Swapping side chains on a minibinder against a bacterial UPF0102 protein

The target is A2341_10860, a bacterial protein of the UPF0102 family. Its site consists of a helix, the exposed edge of a nearby strand and the surrounding loops.

Target sequence: MRETTTRRGQRAESLAATYLEGLGYRIVARNFHARGGEIDIIAFDGEVLCFVEVRSRQGVKFGTPLETIDRRKIRRVATAARSYLEKLERPWPRMRFDAVGIVMSVPPNIELVRDAFEAG

Starting binder: MVLVEADEERRDRRRRVRYLTMTAAEFVAALRRAAREARRRGEDPRGYETVERRFKRLLREVAQ

The two are predicted to dock like this:
Amino acid sequence: MRETTTRRGQRAESLAATYLEGLGYRIVARNFHARGGEIDIIAFDGEVLCFVEVRSRQGVKFGTPLETIDRRKIRRVATAARSYLEKLERPWPRMRFDAVGIVMSVPPNIELVRDAFEAG
Amino acid sequence: MVLVEADEERRDRRRRVRYLTMTAAEFVAALRRAAREARRRGEDPRGYETVERRFKRLLREVAQ
């Protein structure tokens, strides 16, 4: 049975979440939606609250999945991050924006970029 | 639970960005090493083993 595009994205996100767990991240939310934005994975790396963008690409042709993250996407992630932080019942922790890129080759190649972009 | 850091990190000169790149096979091997080291130290390896099992299942699903 061939996968749909939506199902492929969900599998890439699941790979990313499991990869981050293996690196010691603690996942606290997935697919967080807020008005004007969304975040694929929210996780702690130690005491740092990370908002993680997941990108994937088929094949091994030139370019990484993380070559560019455009300004519109950065704004949407920042909007959702603010919404998440405003709902916390604790003081706001240190925060960071990370990215995971997955090339869906056989076997996949996974890249994590810590502090991949800034929202301000 | 913490994996061994990748052998390399890349830095954007201005942002000090850290890169970690692994193939799926390298990641699985790293989890196996971490579990073995935990056992040798008398520590619980099951966190690494659980992540390995889950990751390999996901890889099979992607390959189909």
């Amino acid at each position: 049975m061939r996968e749909t595009t939506t199902r492929r994205g969900q599998r890439a996100e699941s790979l990313a979440a499991t990869y981050l767990e293996g690196l010691g991240y603690r996942i606290v939310a997935r697919n967080f939606h807020a008005r004007g934005g969304e975040i694929d994975i929210i996780a702690f790396d130690g005491e740092v609250l990370c908002f993680v963008e997941v990108r994937s690409r088929q094949g091994v042709k030139f370019g990484t999945p993380l070559e560019t993250i455009d300004r519109r996407k950065i704004r949407r992630v920042a909007t959702a991050a603010r919404s998440y932080l405003e709902k916390l019942e604790r003081p706001w922790p240190r925060m960071r924006f990370d990215a995971v890129g997955i090339v869906m080759s056989v076997p996949p190649n996974i890249e994590l970029v810590r502090d991949a972009f800034e929202a301000g | 639970m913490v994996l061994v850091e990748a052998d390399e990190e890349r830095r954007d000169r201005r942002r000090r960005v850290r890169y970690l790149t692994m193939t799926a096979a390298e990641f699985v091997a790293a989890l196996r090493r971490a579990a073995r080291e935990a056992r040798r130290r008398g520590e619980d390896p099951r966190g690494y083993e659980t992540v390995e099992r889950r990751f390999k299942r996901l890889l099979r699903e992607v390959a189909q």

The 64-residue binder lays one strand along that edge and brings two helices to the site. Structures and outcomes alike are computed, and none has been confirmed by experiment. Each mutant is compared with the parent, the best design so far. Residues belong to the binder unless marked as the target's.

The first mutant combines L20S and V51I. Strand residue L20 touches target L23 and makes a backbone hydrogen bond with target L112, while V51, in the second helix, only grazes the target helix. The mutant is a better predicted binder and becomes the parent. S20 keeps the backbone bond, and I51 rests against target E21 and G22. Isoleucine's extra carbon may fill the room beside that glycine, though either swap could be responsible.

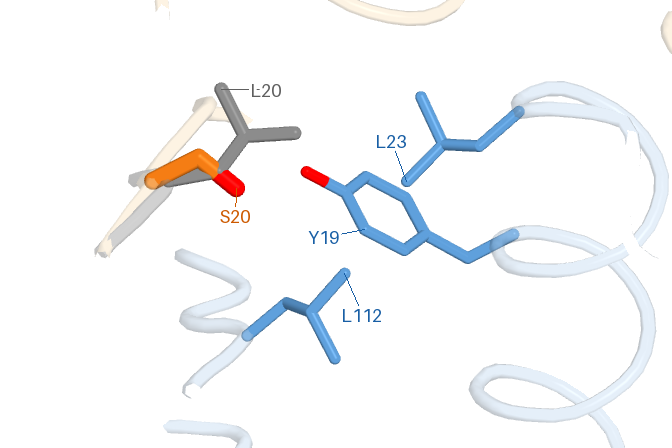
L20S near target Y19, L23 and L112, with the old side chain gray, the new one orange and target residues blue. Only one of the repeated predictions is pictured each time, with dashes for its possible hydrogen bonds; only those that persist from model to model count as bonds in the text.

V2I and R10M alter the opening loop, where V2 brushes target G22, L23 and G24 and R10 has no lasting contact. The pair is predicted to destabilize the complex severely. Neither new residue holds onto the target, and T21 loses a hydrogen bond to target N109, but these changes hardly explain the drop.

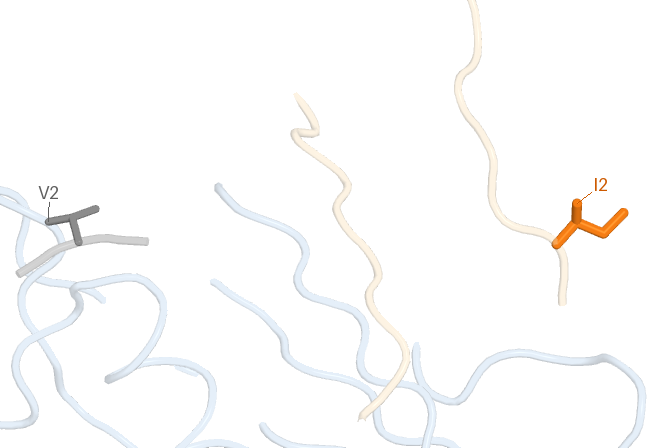
V2I, with the old binder overlaid on the new pose and no target residue near enough to draw.

M1K and D7E change the same loop. M1 skims target E21 and G24, and D7 skims target R114. The result is a much poorer predicted binder. Both faint contacts fade, which leaves so large an effect unexplained.

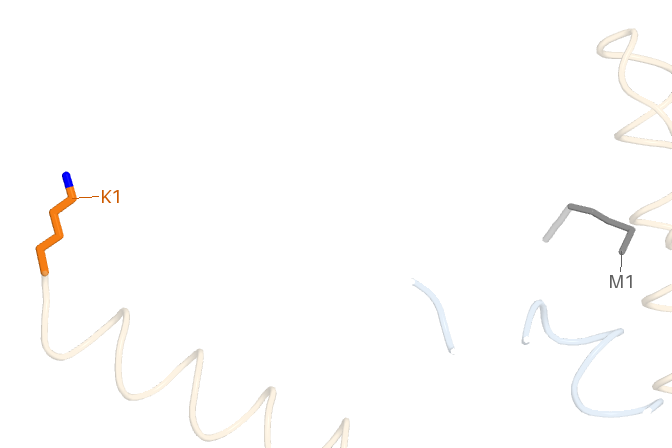
M1K, with the old binder overlaid on the new pose and no target residue close enough to show.

I51L and L59I exchange isomers in the second helix, where I51 meets target E21 and G22 and L59 meets target L15 and P108. This is predicted to destabilize the complex strongly. L51 trades target G22 for T18, I59 lets go of target L15, and T21 loses its hydrogen bonds. Hydrophobicity is almost unchanged, so the position of the branch probably matters at one or both positions.

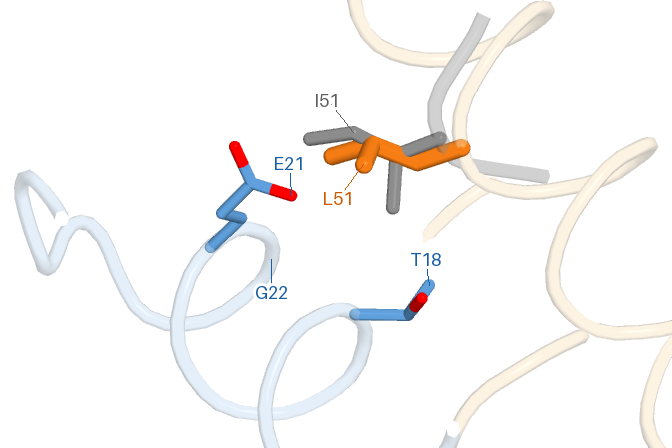
I51L beside target T18, E21 and G22.

A24T comes with L59F. A24 starts the first helix with a backbone bond to target P108, and L59 lies against target L15 and P108. The mutant is a far poorer predicted binder. It has no reliable placement on the target, so crowding around the proline by two larger side chains is only a guess.

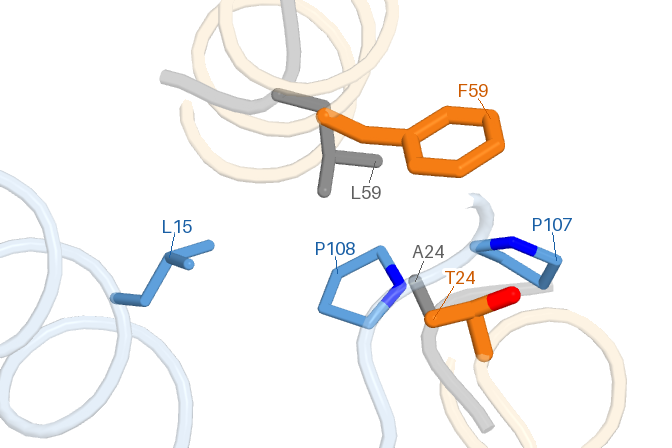
L59F and A24T near target L15, P107 and P108.

Next come T21A and V62F. T21 hydrogen-bonds to target N109 and the target I110 backbone, and V62, near the end of the second helix, touches target R11, L15 and M104. Together the swaps are predicted to stabilize the complex, and both are kept. A21 gives up those bonds and sits against target E111, while F62 adds target R8, A12 and I102 to valine's contacts. The ring plausibly fills a hollow that valine leaves partly empty, although it is not tested alone.

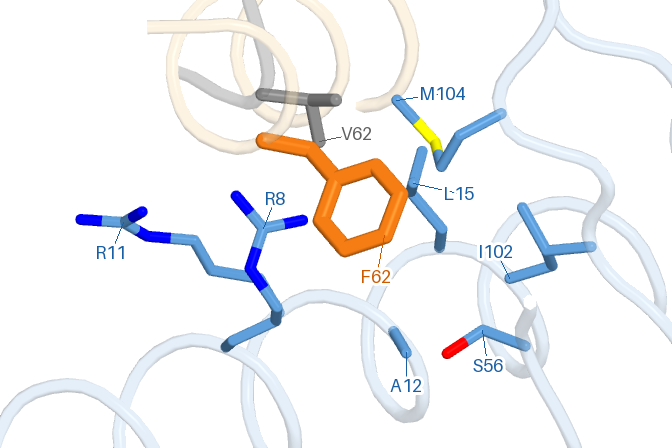
V62F among target R8, R11, A12, L15, S56, I102 and M104.

R18W is paired with E61D. Strand residue R18 has a backbone bond with target R114, lies along that residue and forms a salt bridge with target D115. E61 leans on target R11 and bonds to it through the backbone. A large destabilization of the complex is predicted. Both backbone bonds survive, but neutral W18 loses target D115 and the shorter D61 no longer leans on the arginine. Either loss may contribute.

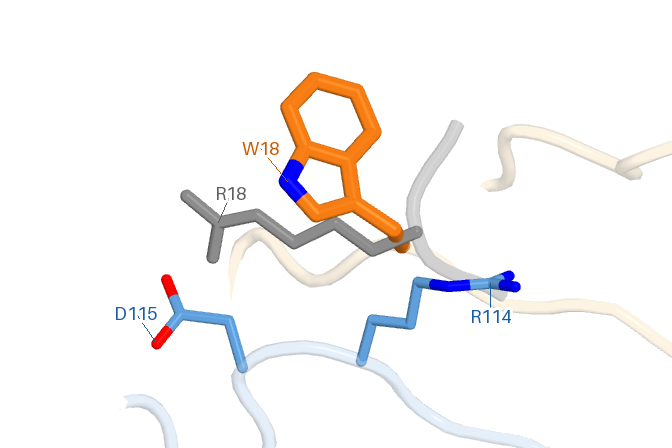
R18W beside target R114 and D115.

R18I and E61K replace the same two residues, the partners of target R114, D115 and R11. This mutant is a much poorer predicted binder. K61 keeps its contacts despite reversing charge beside an arginine, whereas I18 loses even the backbone bond and only grazes target L112 and V113. Loosened strand pairing is one likely cause.

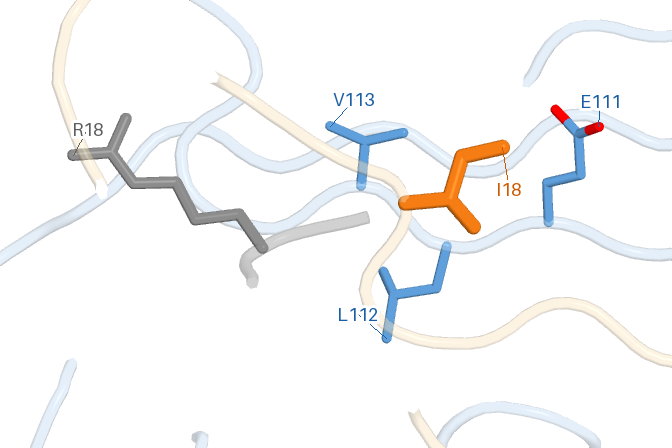
R18I near target E111, L112 and V113, with the old binder overlaid on the new pose.

A21E and I51V act where A21 touches target E111 and I51 touches target E21 and G22. They are predicted to destabilize the complex greatly. No dependable binding arrangement emerges, so contacts offer no explanation. Glutamate might repel target E111, and valine only grazed the target helix in the starting design.

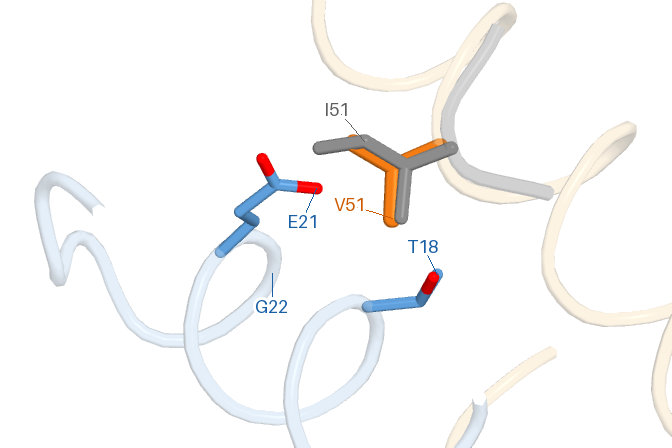
I51V near target T18, E21 and G22.

A21T restores threonine beside target E111, while F55I replaces a second-helix ring lying over target L15, T18 and I110. The outcome is a far poorer predicted binder. T21 regains its bond to target N109, but I55 reaches only target T18, and R18 loses its salt bridge. Isoleucine is probably too small to span the target's helix and strand, though the threonine may share the cost.

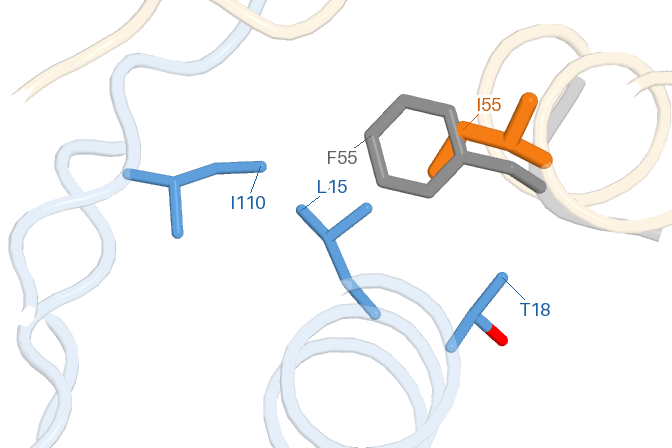
F55I beside target L15, T18 and I110.

R14Y and S20A change a loop arginine that brushes target D115 and the serine whose backbone pairs with target L112. The complex is predicted to be strongly destabilized. A20 keeps the pairing and Y14 finds no stable partner, while the binder shifts and the R18 salt bridge opens. The contacts do not show which swap moves it.

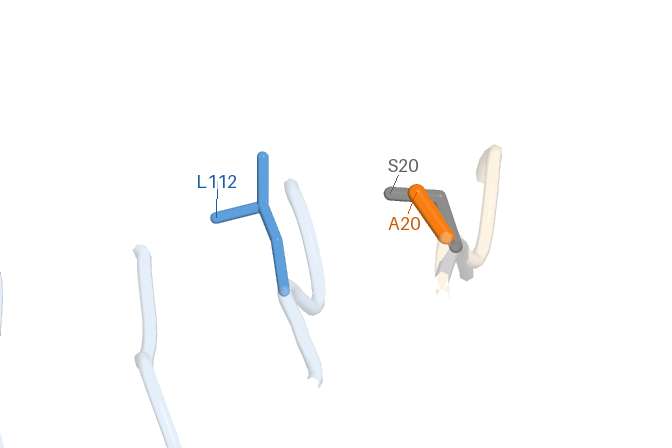
S20A beside target L112.

In R18K with A24V, the old residues are the arginine against target R114 and D115 and the alanine bonded to target P108. The pair gives a much poorer predicted binder. K18 is still positive but retains only the backbone bond. V24 presses against target P107 and P108 without its backbone bond, and neighboring T23 loses its contacts. Both ends of the paired strand seem to suffer.

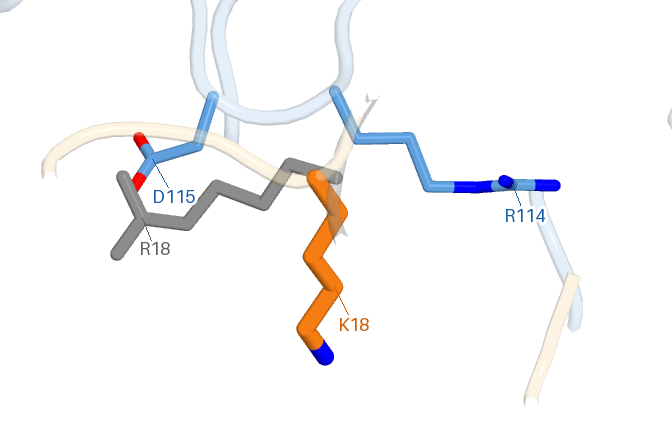
R18K beside target R114 and D115.

F27Y is combined with A63S. F27, in the first helix, rests on target Y19 and G22, and A63, near the chain's end, just reaches target M104. The mutant is a better predicted binder and takes over as parent. Y27 keeps the ring contacts and adds hydrogen bonds to the backbone of target T18, Y19 and G22, while S63 only grazes target P108. The tyrosine hydroxyl is the likelier source of the gain. The R18 salt bridge disappears here, so it seems dispensable.

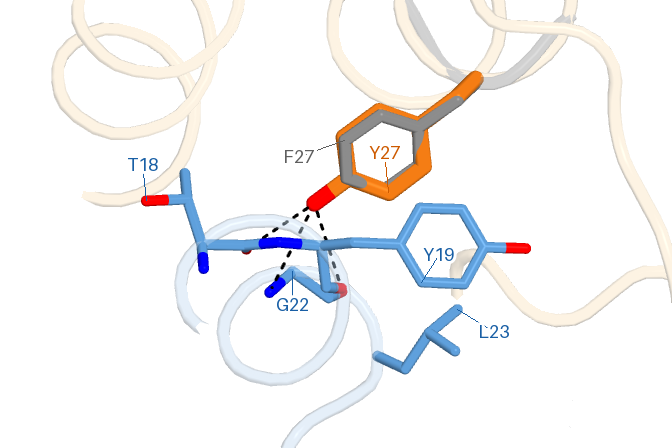
F27Y near target T18, Y19, G22 and L23.

Y19R and I51Y follow. The binder's Y19, on its strand, covers target F62, T64 and E111 and hydrogen-bonds to the last, while I51 meets target E21 and G22. The swaps are predicted to destabilize the complex sharply. R19 turns to target V113 and a salt bridge with target E67. Y51 keeps isoleucine's partners, but Y27 loses target G22, perhaps displaced by the added ring.

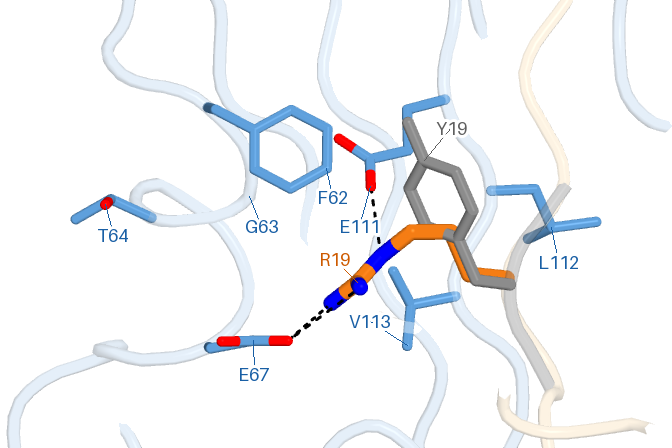
Y19R near target F62, T64, E67, E111 and V113.

Y19S removes the same ring from target F62, T64 and E111, and R54K shortens a second-helix residue that touches target T18 and forms a salt bridge with target E21. This is a poorer predicted binder. K54 preserves both contacts and S19 still bonds to target E111, so the lost aromatic packing is the likelier cause.

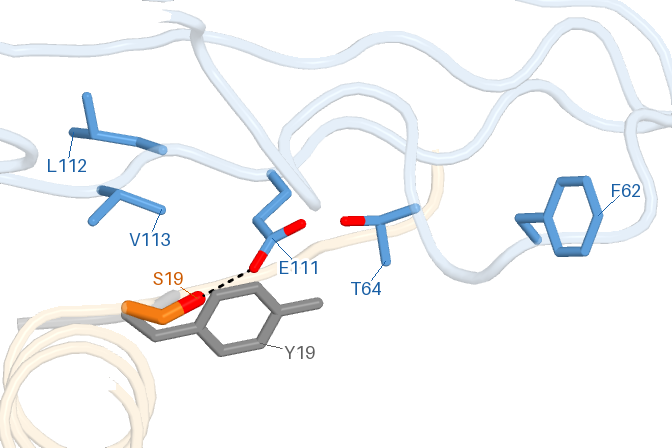
Y19S near target F62, T64 and E111.

M22F accompanies Y27F. M22 touches target Y19 and pairs with the target I110 backbone, and Y27 hydrogen-bonds to the target helix. The prediction is a greatly destabilized complex. F22 keeps methionine's contacts, while F27 keeps its packing but loses the hydrogen bonds. That again suggests a useful hydroxyl, though added bulk at position 22 may also hurt.

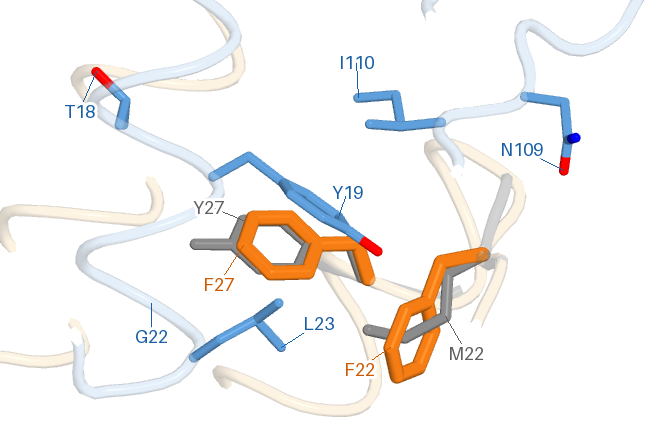
Y27F and M22F near target T18, Y19, G22, L23, N109 and I110.

The best design carries L20S, T21A, F27Y, V51I, V62F and A63S. It is a far better predicted binder than the start, and its interface is modelled with confidence.

Final binder: MVLVEADEERRDRRRRVRYSAMTAAEYVAALRRAAREARRRGEDPRGYETIERRFKRLLREFSQ

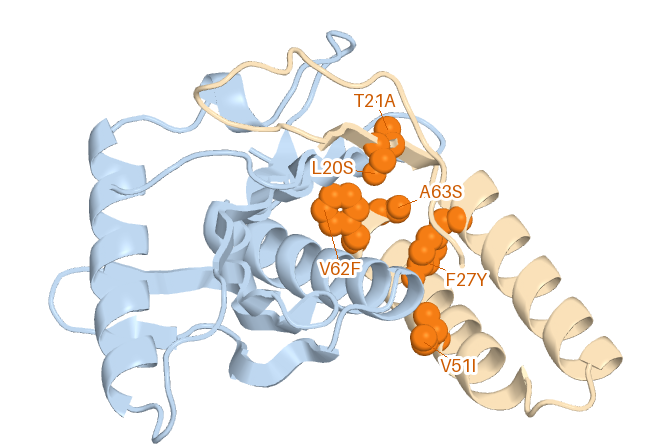
The final complex, with the target pale blue, the binder pale orange and side chains that differ from the start as orange spheres.

Because the swaps come in pairs, preferences at single positions remain inferences. The predictions favor a binder whose R18, S20, M22 and A24 pair through the backbone with target R114, L112, I110 and P108. Along that stretch they favor arginine at 18, an aromatic ring at 19 over target F62 and T64, and small side chains at 21 and 24. Against the target helix they favor tyrosine at 27 to hydrogen-bond to the backbone, isoleucine at 51 beside target G22, and a positive residue at 54 facing target E21. F55, L58, L59 and F62 supply hydrophobic cover around target L15, with F62 reaching target I102 and M104. They argue against shrinking the rings at 19 and 55, reshaping 51 or 59, placing an acid beside target E111, and assuming that loop residues with few contacts are free to change.